Researcher: The target is a flavin reductase from Motiliproteus.

Target sequence: MCKVLTPSKETRALRGTFGKYPTGVAVAIAQNDEGELVGMTINSFTSASMVPPLVTWCIDRKAASYCTFANCQGFSLTILSAKQADLAQRFATRGIDKFKDIKLDNSHSIPALAGGSAVMRCHHYRSMLMGDHLILVGLVMDHDQTDKQPLVFAEGQFQRLAS

Starting binder sequence: GAKRFAATWADIERYMEVYTRVYELEEFLDGPEGDAATPAEREEAARQLRGYRVEFARLYELMNQLEN

Predicted starting complex, target first:
Amino acid sequence: MCKVLTPSKETRALRGTFGKYPTGVAVAIAQNDEGELVGMTINSFTSASMVPPLVTWCIDRKAASYCTFANCQGFSLTILSAKQADLAQRFATRGIDKFKDIKLDNSHSIPALAGGSAVMRCHHYRSMLMGDHLILVGLVMDHDQTDKQPLVFAEGQFQRLAS
Amino acid sequence: GAKRFAATWADIERYMEVYTRVYELEEFLDGPEGDAATPAEREEAARQLRGYRVEFARLYELMNQLEN
């Protein structure tokens, strides 16, 4: 007789399985209706199309910034550098002033974190509710990159590429 | 307040369409299919590309424009 994990045990096990797939780390930033910034750390970034240039990422429906990202017209994505693990942790932490003393790149109407490996500015093109997450699709309007190595996330930990 | 983009859904869809047409025409003119094309075919593609590039520039500016 097959033994099936309970949903809570299965979710924990599945998170471990997902953790075997290394990802980059990004911070998404948008503005709410009052013009205040929201931001959150993500590891779900995926390129979806080159022509036209579309990207996707996912936000948990329970995230404090959910309503802002669900209703924003645009957002930035900053791919964090290997030296920005503290920023990755900061933007993953609830209940703090994430933007206090943070350097922003304001060269575009959508602010972004400064100092990353790369940055994209997106229109919020579409979104799709999928289970406990919303999938956001961004249309990339502007992007830039640096020679900084990216931050890696694997097995529940921030890591660096070997040199 | 919050900043809102001036572009409508129709503008966004047209921007994506024009982006794709410019890409396709540029790849044709700069690639083996265009190298093998007749002068008339190349001139027609170049004419279309000039028109789409004007529209692309306008749409790009609109996509970045904020409402007053």
């Amino acid at each position: 007789m097959c033994k099936v994990l309970t949903p809570s045990k299965e979710t924990r096990a599945l998170r471990g399985t997902f953790g075997k797939y290394p990802t980059g780390v990004a911070v998404a930033i948008a503005q709410n209706d009052e013009g205040e910034l929201v931001g959150m750390t993500i590891n779900s970034f995926t390129s979806a199309s080159m022509v036209p240039p579309l990207v996707t990422w996912c936000i948990d429906r329970k995230a404090a910034s959910y309503c802002t990202f669900a209703n924003c017209q645009g957002f930035s994505l900053t791919i964090l550098s290997a030296k920005q693990a503290d920023l990755a942790q900061r933007f993953a932490t609830r209940g703090i002033d994430k933007f206090k003393d943070i350097k922003l790149d304001n060269s575009h109407s959508i602010p972004a974190l400064a100092g990353g490996s790369a940055v994209m500015r997106c229109h919020h093109y579409r979104s799709m509710l999928m289970g406990d997450h919303l999938i956001l699709v961004g249309l990339v309007m502007d992007h830039d990159q640096t020679d900084k190595q990216p931050l890696v996330f694997a097995e529940g930990q921030f890591q660096r590429l070997a040199s | 307040g919050a900043k809102r983009f001036a572009a409508t859904w129709a503008d966004i869809e047209r921007y994506m369409e024009v982006y794709t047409r410019v890409y396709e025409l540029e790849e044709f003119l700069d690639g083996p299919e265009g190298d093998a094309a007749t002068p008339a075919e190349r001139e027609e593609a170049a004419r279309q590309l000039r028109g789409y590039r004007v529209e692309f520039a306008r749409l790009y500016e609109l996509m970045n424009q904020l409402e007053n």

Modeller: Every structure and binding effect here is computed rather than measured.

Researcher: In the binder's first helix, Tyr15 rests against target Leu139 and Met141, and Tyr23 against target Val51. Does Y15M+Y23L improve recognition of the target?

Modeller: No, predicted recognition is far worse, and no reliable pose emerges. These hydrophobic spots may need broad rings, though either mutation could be responsible. The starting design remains the template.

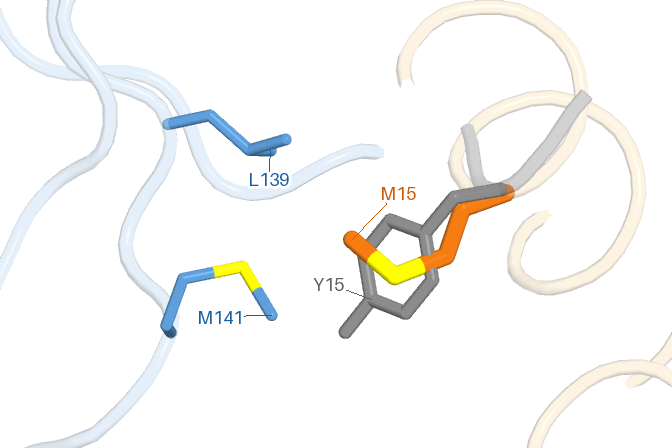
Y15M laid onto the earlier pose near Leu139 and Met141, with the old side chain gray, the new one orange and target residues blue. Throughout, dashed lines are the polar contacts of just the one model drawn; some don't hold up in repeat predictions, and the text doesn't count them.

Researcher: Binder Trp9 lies against target Tyr125, and Tyr60, in the third helix, against target Met141. Say whether W9R+Y60R raises binding.

Modeller: It does, in the prediction, and this becomes the template. Arg9 keeps the packing and hydrogen-bonds to Tyr125's backbone. Arg60 bonds to Met141's backbone and forms a salt bridge with target Asp142. Together they probably outweigh a lost backbone bond between binder Ala2 and target Asp33.

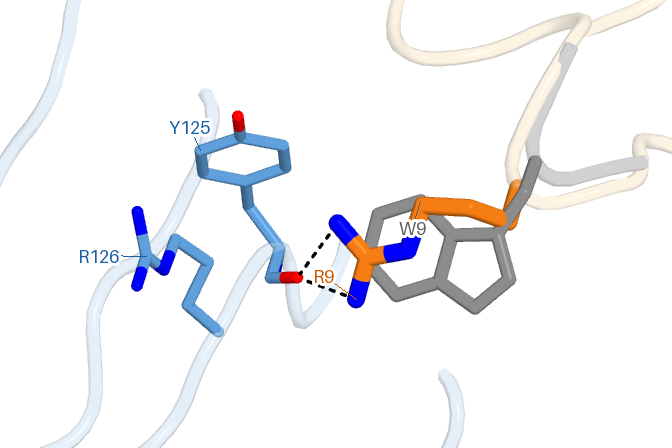
W9R beside target Tyr125 and Arg126.

Researcher: Binder Arg9 now holds target Tyr125, while Val22 has no lasting contact. Should R9D+V22I bind worse than the template?

Modeller: Yes, it is predicted to. Neither new residue engages the target, although Ala2 regains its bond. Aspartate is short and cannot donate arginine's hydrogen bond, which likely explains the decline.

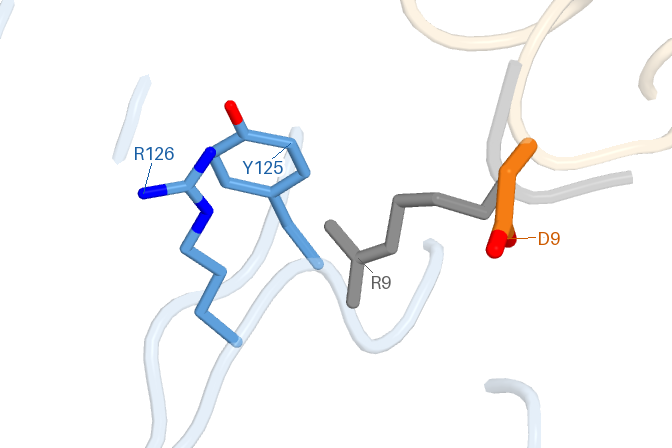
R9D near target Tyr125 and Arg126.

Researcher: In the binder's opening loop, Phe5 nestles against target Gln73, Ile110 and His123, with a backbone hydrogen bond to Gln73. Ala7 makes no regular contact. Does F5L+A7T improve recognition?

Modeller: No, modelled recognition falls sharply. Thr7 reaches His123, but Leu5 loses Ile110 while keeping the other contacts, so leucine may underfill the site. Binder Arg9 also sits near the like charge of target Arg126.

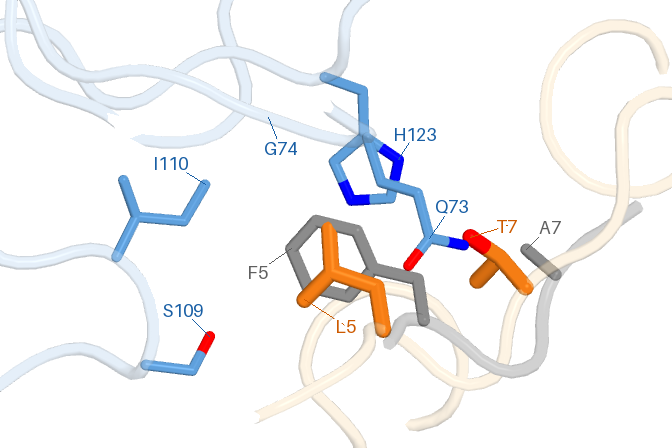
F5L+A7T with target Gln73, Ile110 and His123.

Researcher: Binder Gly1 grazes target Glu34 and Gly35, and Ile12, in the first helix, meets target Tyr125. Say whether G1R+I12M raises binding.

Modeller: It does, computationally, and both mutations join the template. Arg1 still only grazes its neighbours, whereas Met12 spreads across target His123, Tyr125 and Leu139. Its flexible chain may fit better, though its contribution isn't isolated.

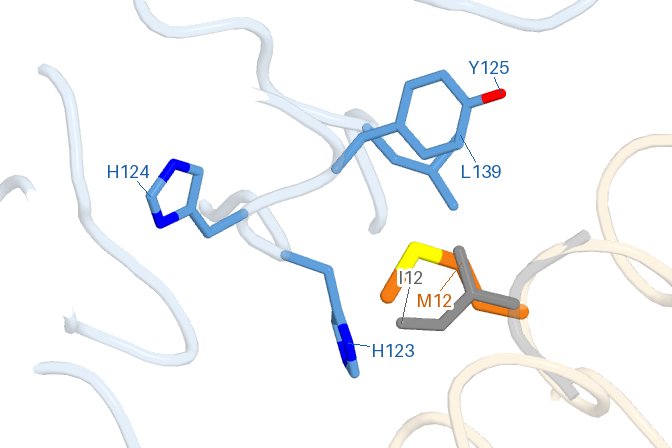
I12M among target His123, Tyr125 and Leu139.

Researcher: F5D+R9Y replaces the binder's ring against target Ile110 and its arginine on target Tyr125. Should it bind worse?

Modeller: Yes, far worse in the model. Asp5 disengages, and Tyr9 packs on Tyr125 without the hydrogen bond. The pose shifts, and binder Ala2, Met12 and Leu66 lose contacts. A carboxylate probably suits Phe5's partly hydrophobic site poorly.

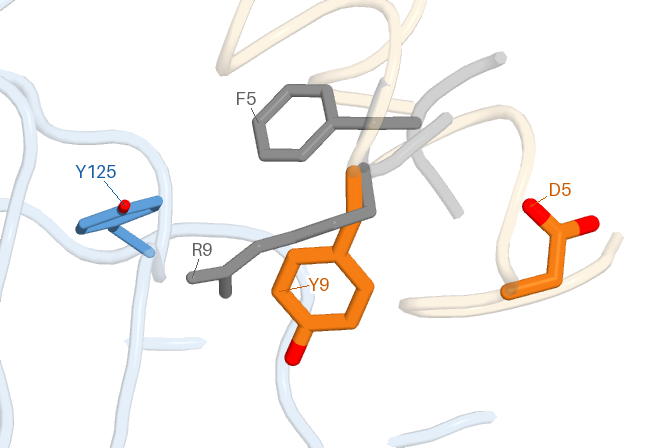
F5D+R9Y near target Tyr125, with the old binder laid onto the new pose.

Researcher: Binder Arg4 leans on target Gln73, and Arg60 bonds to target Met141 and Asp142. Does R4A+R60L improve recognition?

Modeller: No, it is predicted to worsen. Ala4 only brushes Gln73, Leu60 only brushes Met141, and Ala2 leaves target Asp33. Losing Arg60's polar bonds is a plausible cause.

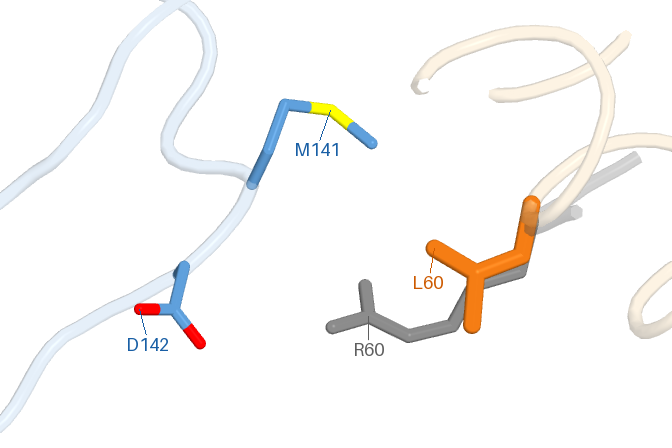
R60L beside target Met141 and Asp142.

Researcher: Binder Ala2 touches target Asp33, and Phe5 sits between target Gln73, Ile110 and His123. Say whether A2S+F5H raises binding.

Modeller: It doesn't; predicted binding drops steeply. Neither new residue keeps a stable contact. Binder Glu67 reaches His123, but Arg9's hydrogen bond and Leu66's contact with target Ser109 disappear. Histidine may be too small and polar to replace phenylalanine.

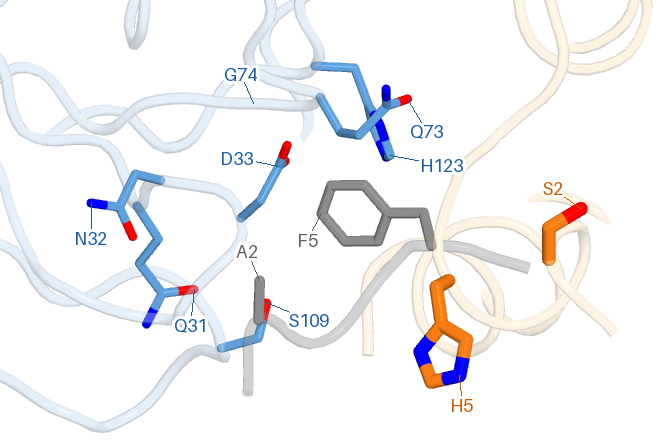
A2S+F5H near target Asp33, Gln73 and His123.

Researcher: A2R+Y19W changes the binder's alanine against target Asp33 and its first-helix tyrosine against target Val51, Pro52 and Pro53. Should it bind worse?

Modeller: Yes, the prediction is worse. Yet Arg2 adds a salt bridge to Asp33, and Trp19 keeps the tyrosine's partners. The contacts don't explain this result.

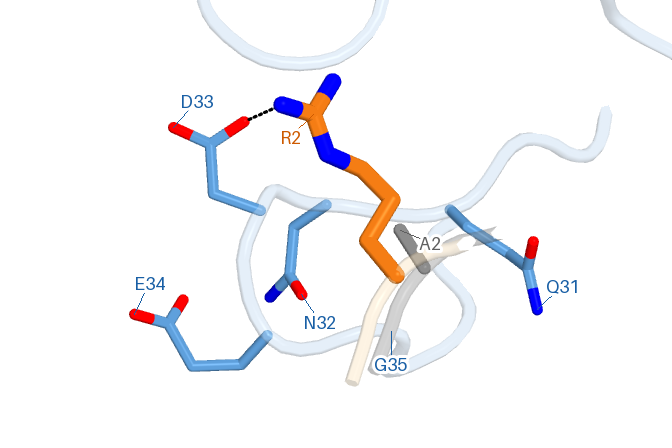
A2R near target Asp33 and Glu34.

Researcher: Binder Phe5 packs around target Ile110, and Arg60 pairs with target Asp142. Does F5W+R60H improve recognition?

Modeller: No, computed recognition worsens. Trp5 retains Phe5's contacts, adds target Cys122 and hydrogen-bonds to target Ser109. His60 merely rests on target Met141, and Met12 loses target Leu139. The missing Arg60 bonds may be the cost, so tryptophan's own effect stays uncertain.

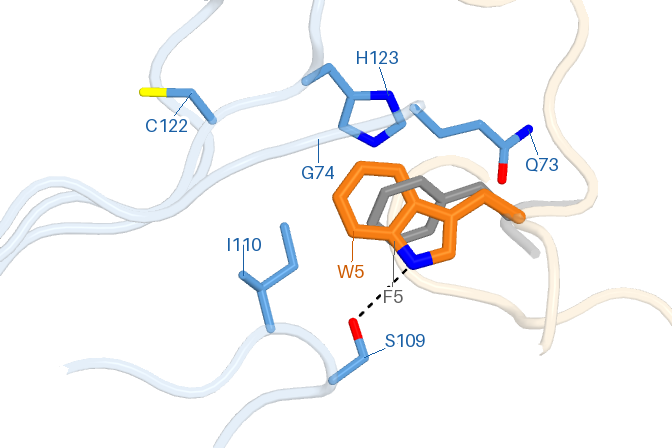
F5W with target Ser109, Ile110 and Cys122.

Researcher: Binder Ala2 meets target Asp33, and Arg9 bonds to target Tyr125, close to Arg126. Say whether A2E+R9Q raises binding.

Modeller: It doesn't; it lowers predicted binding. Both new residues only skim their partners. Glu2 may be repelled by Asp33, and removing the like charge at position 9 apparently doesn't repay the lost packing and hydrogen bond.

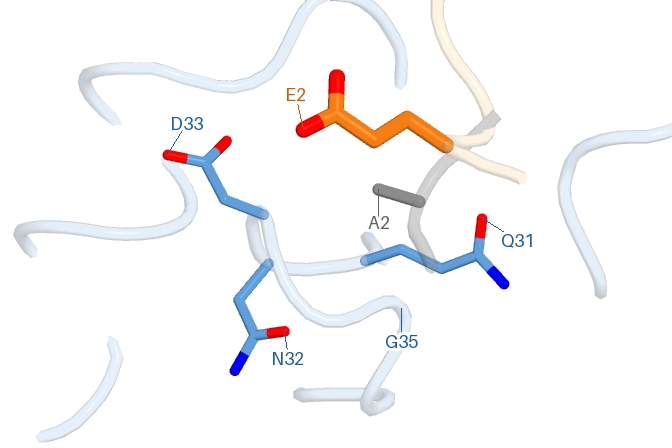
A2E near target Asp33.

Researcher: F5Q+R9Y alters the binder's contacts with target Gln73, Ile110, His123 and Tyr125. Should it bind worse?

Modeller: Yes, it is expected to bind much worse. Gln5 finds no stable partner, Tyr9 keeps only packing, and the pose moves. Binder Glu67 meets His123, while Ala2, Met16 and Leu66 lose contacts. Alongside F5D+R9Y, this suggests that charge at position 5 isn't the whole problem.

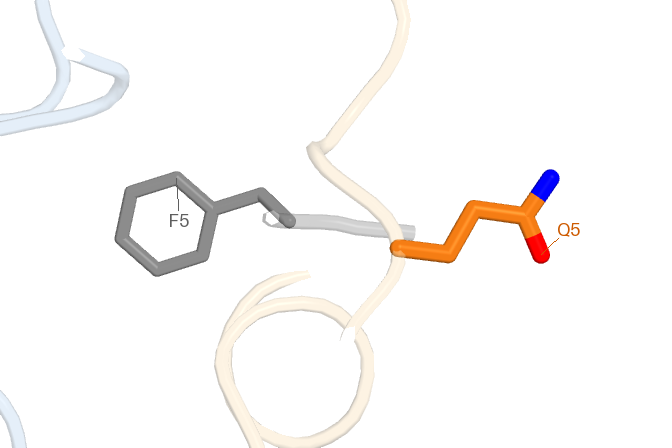
F5Q, with the old binder laid onto the new pose and no target residue close enough to draw.

Researcher: Binder Arg9 holds target Tyr125, and Tyr15 covers target Leu139 and Met141. Does R9A+Y15F improve recognition?

Modeller: No, modelled recognition declines. Phe15 preserves the ring's contacts, but Ala9 has none, and binder Met16 loses target Leu54. Truncating the arginine seems the likelier cause.

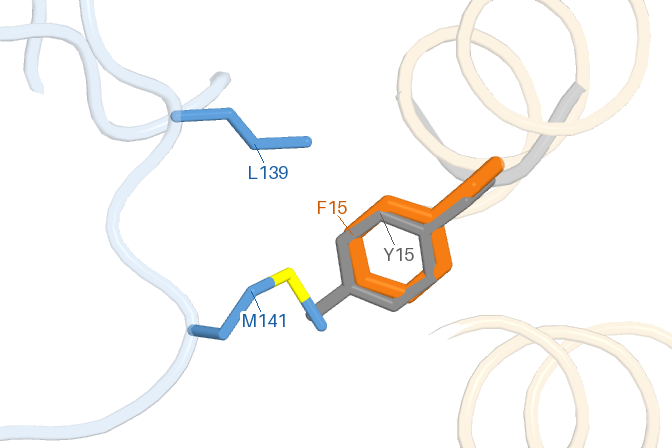
Y15F against target Leu139 and Met141.

Researcher: Binder Ala2 lies by target Asp33, and Arg60 bonds to target Met141 and Asp142. Say whether A2Y+R60Q raises binding.

Modeller: It doesn't; predicted binding falls. Tyr2 settles on target Gln31 and Gly35 instead, and Gln60 disengages. Polarity alone seems insufficient at position 60 without arginine's reach and charge.

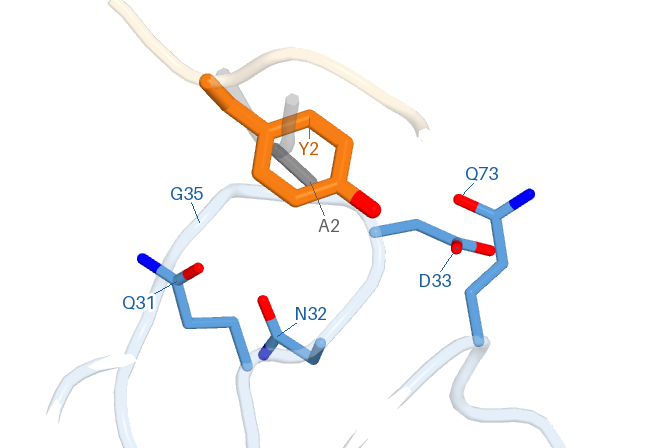
A2Y near target Gln31, Asp33 and Gly35.

Researcher: In the binder's third helix, Arg60 bonds to target Met141 and Asp142, which Asn64 only brushes. Should R60I+N64Y bind worse?

Modeller: Yes, far worse by prediction. Tyr64 packs on target His108 and Met141 and hydrogen-bonds to Asp142, but Ile60 loses contact. The pose shifts: Phe5 gives up its bond to target Gln73 and meets Arg121, Cys122 and Met141. The new contacts may come at the expense of the overall fit.

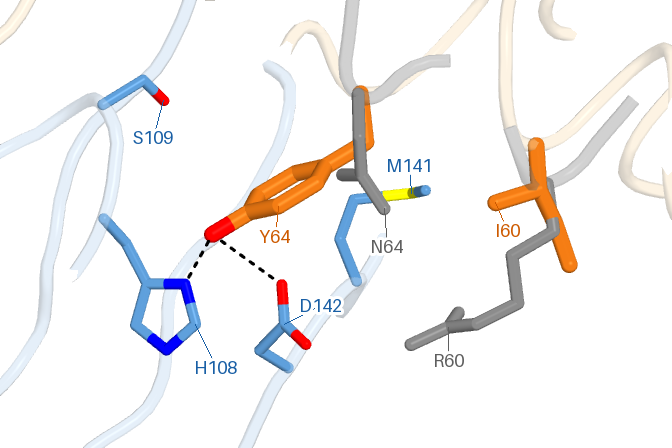
R60I+N64Y near target His108, Met141 and Asp142.

Researcher: F5L+R60S replaces the binder's ring on target Ile110 and its salt bridge to target Asp142. Does it improve recognition?

Modeller: No, predicted recognition is much poorer. Leu5 again misses Ile110, and Ser60 has no lasting contact. Both designs with Leu5 fare badly, suggesting that hydrophobicity alone isn't enough there.

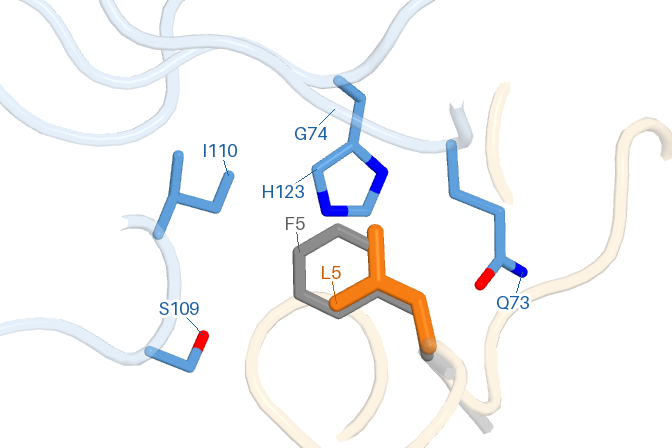
F5L among target Gln73, Ile110 and His123.

Researcher: Binder Phe5 meets target Gln73, Ile110 and His123, while Tyr15 meets target Leu139 and Met141. Say whether F5S+Y15L raises binding.

Modeller: It doesn't; predicted binding is far lower, with no dependable pose. Removing both rings probably strips too much packing from the interface.

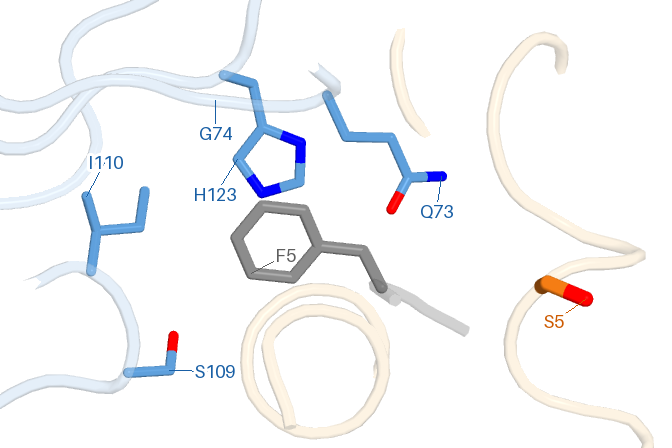
F5S laid onto the earlier pose near target Gln73, Ile110 and His123.

Researcher: Binder Arg9 holds target Tyr125. Met63, in the third helix, packs on target His123 and Met141, with a backbone hydrogen bond to His123. Should R9Y+M63R bind worse?

Modeller: Yes, far worse in the model, and the pose is too uncertain to read. Arg63 may put charge where nonpolar packing is needed, but every design with Tyr9 fares badly, so the cause is unresolved.

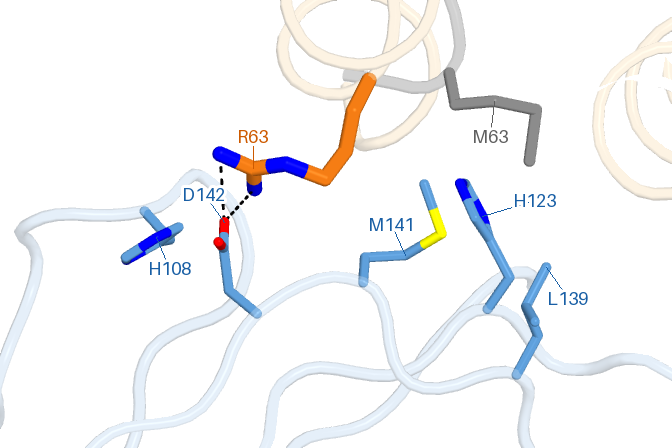
M63R near target His123, Met141 and Asp142.

Researcher: Binder Ala7 and Gln65 sit in loops without regular target contacts. Does A7Y+Q65H improve recognition?

Modeller: Yes, predicted recognition improves, and this becomes the template. Tyr7 packs on target His123 and hydrogen-bonds to it and to target Gln73's backbone, while His65 stays unengaged. Tyr7 therefore probably drives the gain, despite Ala2 losing packing on target Asp33, Met12 losing target Leu139, and Met63 losing its hydrogen bond.

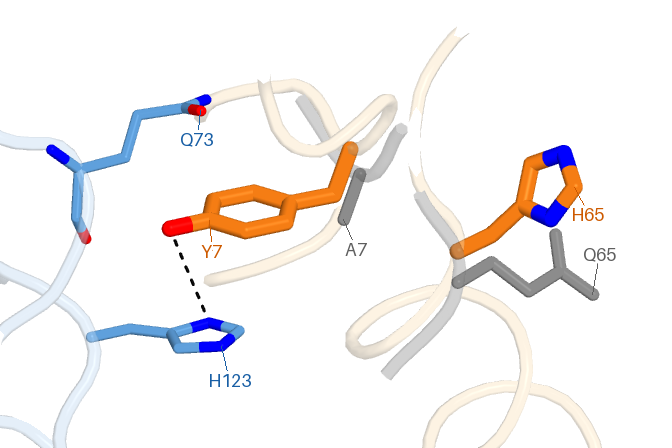
A7Y+Q65H with target Gln73 and His123.

Researcher: Which design is best overall?

Modeller: That last one, carrying G1R+A7Y+W9R+I12M+Y60R+Q65H. It is predicted to bind far better than the start, with a confidently modelled interface.

Final binder sequence: RAKRFAYTRADMERYMEVYTRVYELEEFLDGPEGDAATPAEREEAARQLRGYRVEFARLRELMNHLEN

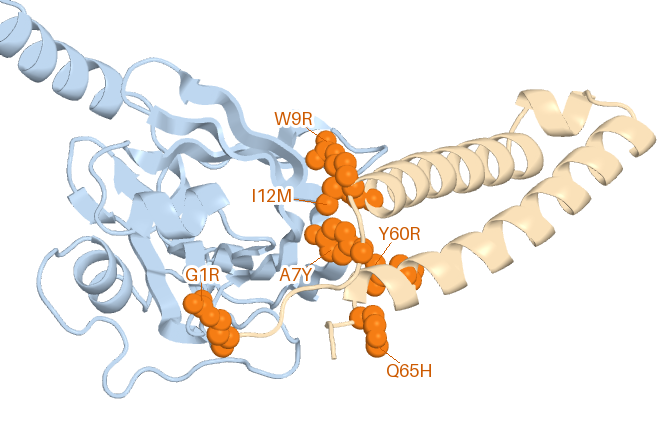
The final complex, with the target pale blue, the binder pale orange and the changed side chains as orange spheres.

Researcher: What does this target want from a binder?

Modeller: The predictions favor aromatic rings in the opening loop: Phe5 against target Gln73, Ile110 and His123, and Tyr7 adding hydrogen bonds beside it. Nearby, the final model pairs binder Arg1 and Arg4 with target Glu34 and Asp33.

They also favor long hydrogen-bond donors: Arg9 at target Tyr125's backbone, and Arg60 at target Met141's backbone and Asp142. Binder Met12, Tyr15, Met16, Tyr19, Tyr23 and Met63 supply packing across the target's Val51 to Leu54 stretch, His123, Tyr125, Leu139 and Met141.

The predictions argue against smaller or polar residues at position 5, losing the ring at 15, or replacing Arg9 or Arg60. Enlarging Ala2 brings no predicted gain in these designs, even with an added salt bridge. Because the mutations come in pairs, each single-position preference remains an inference.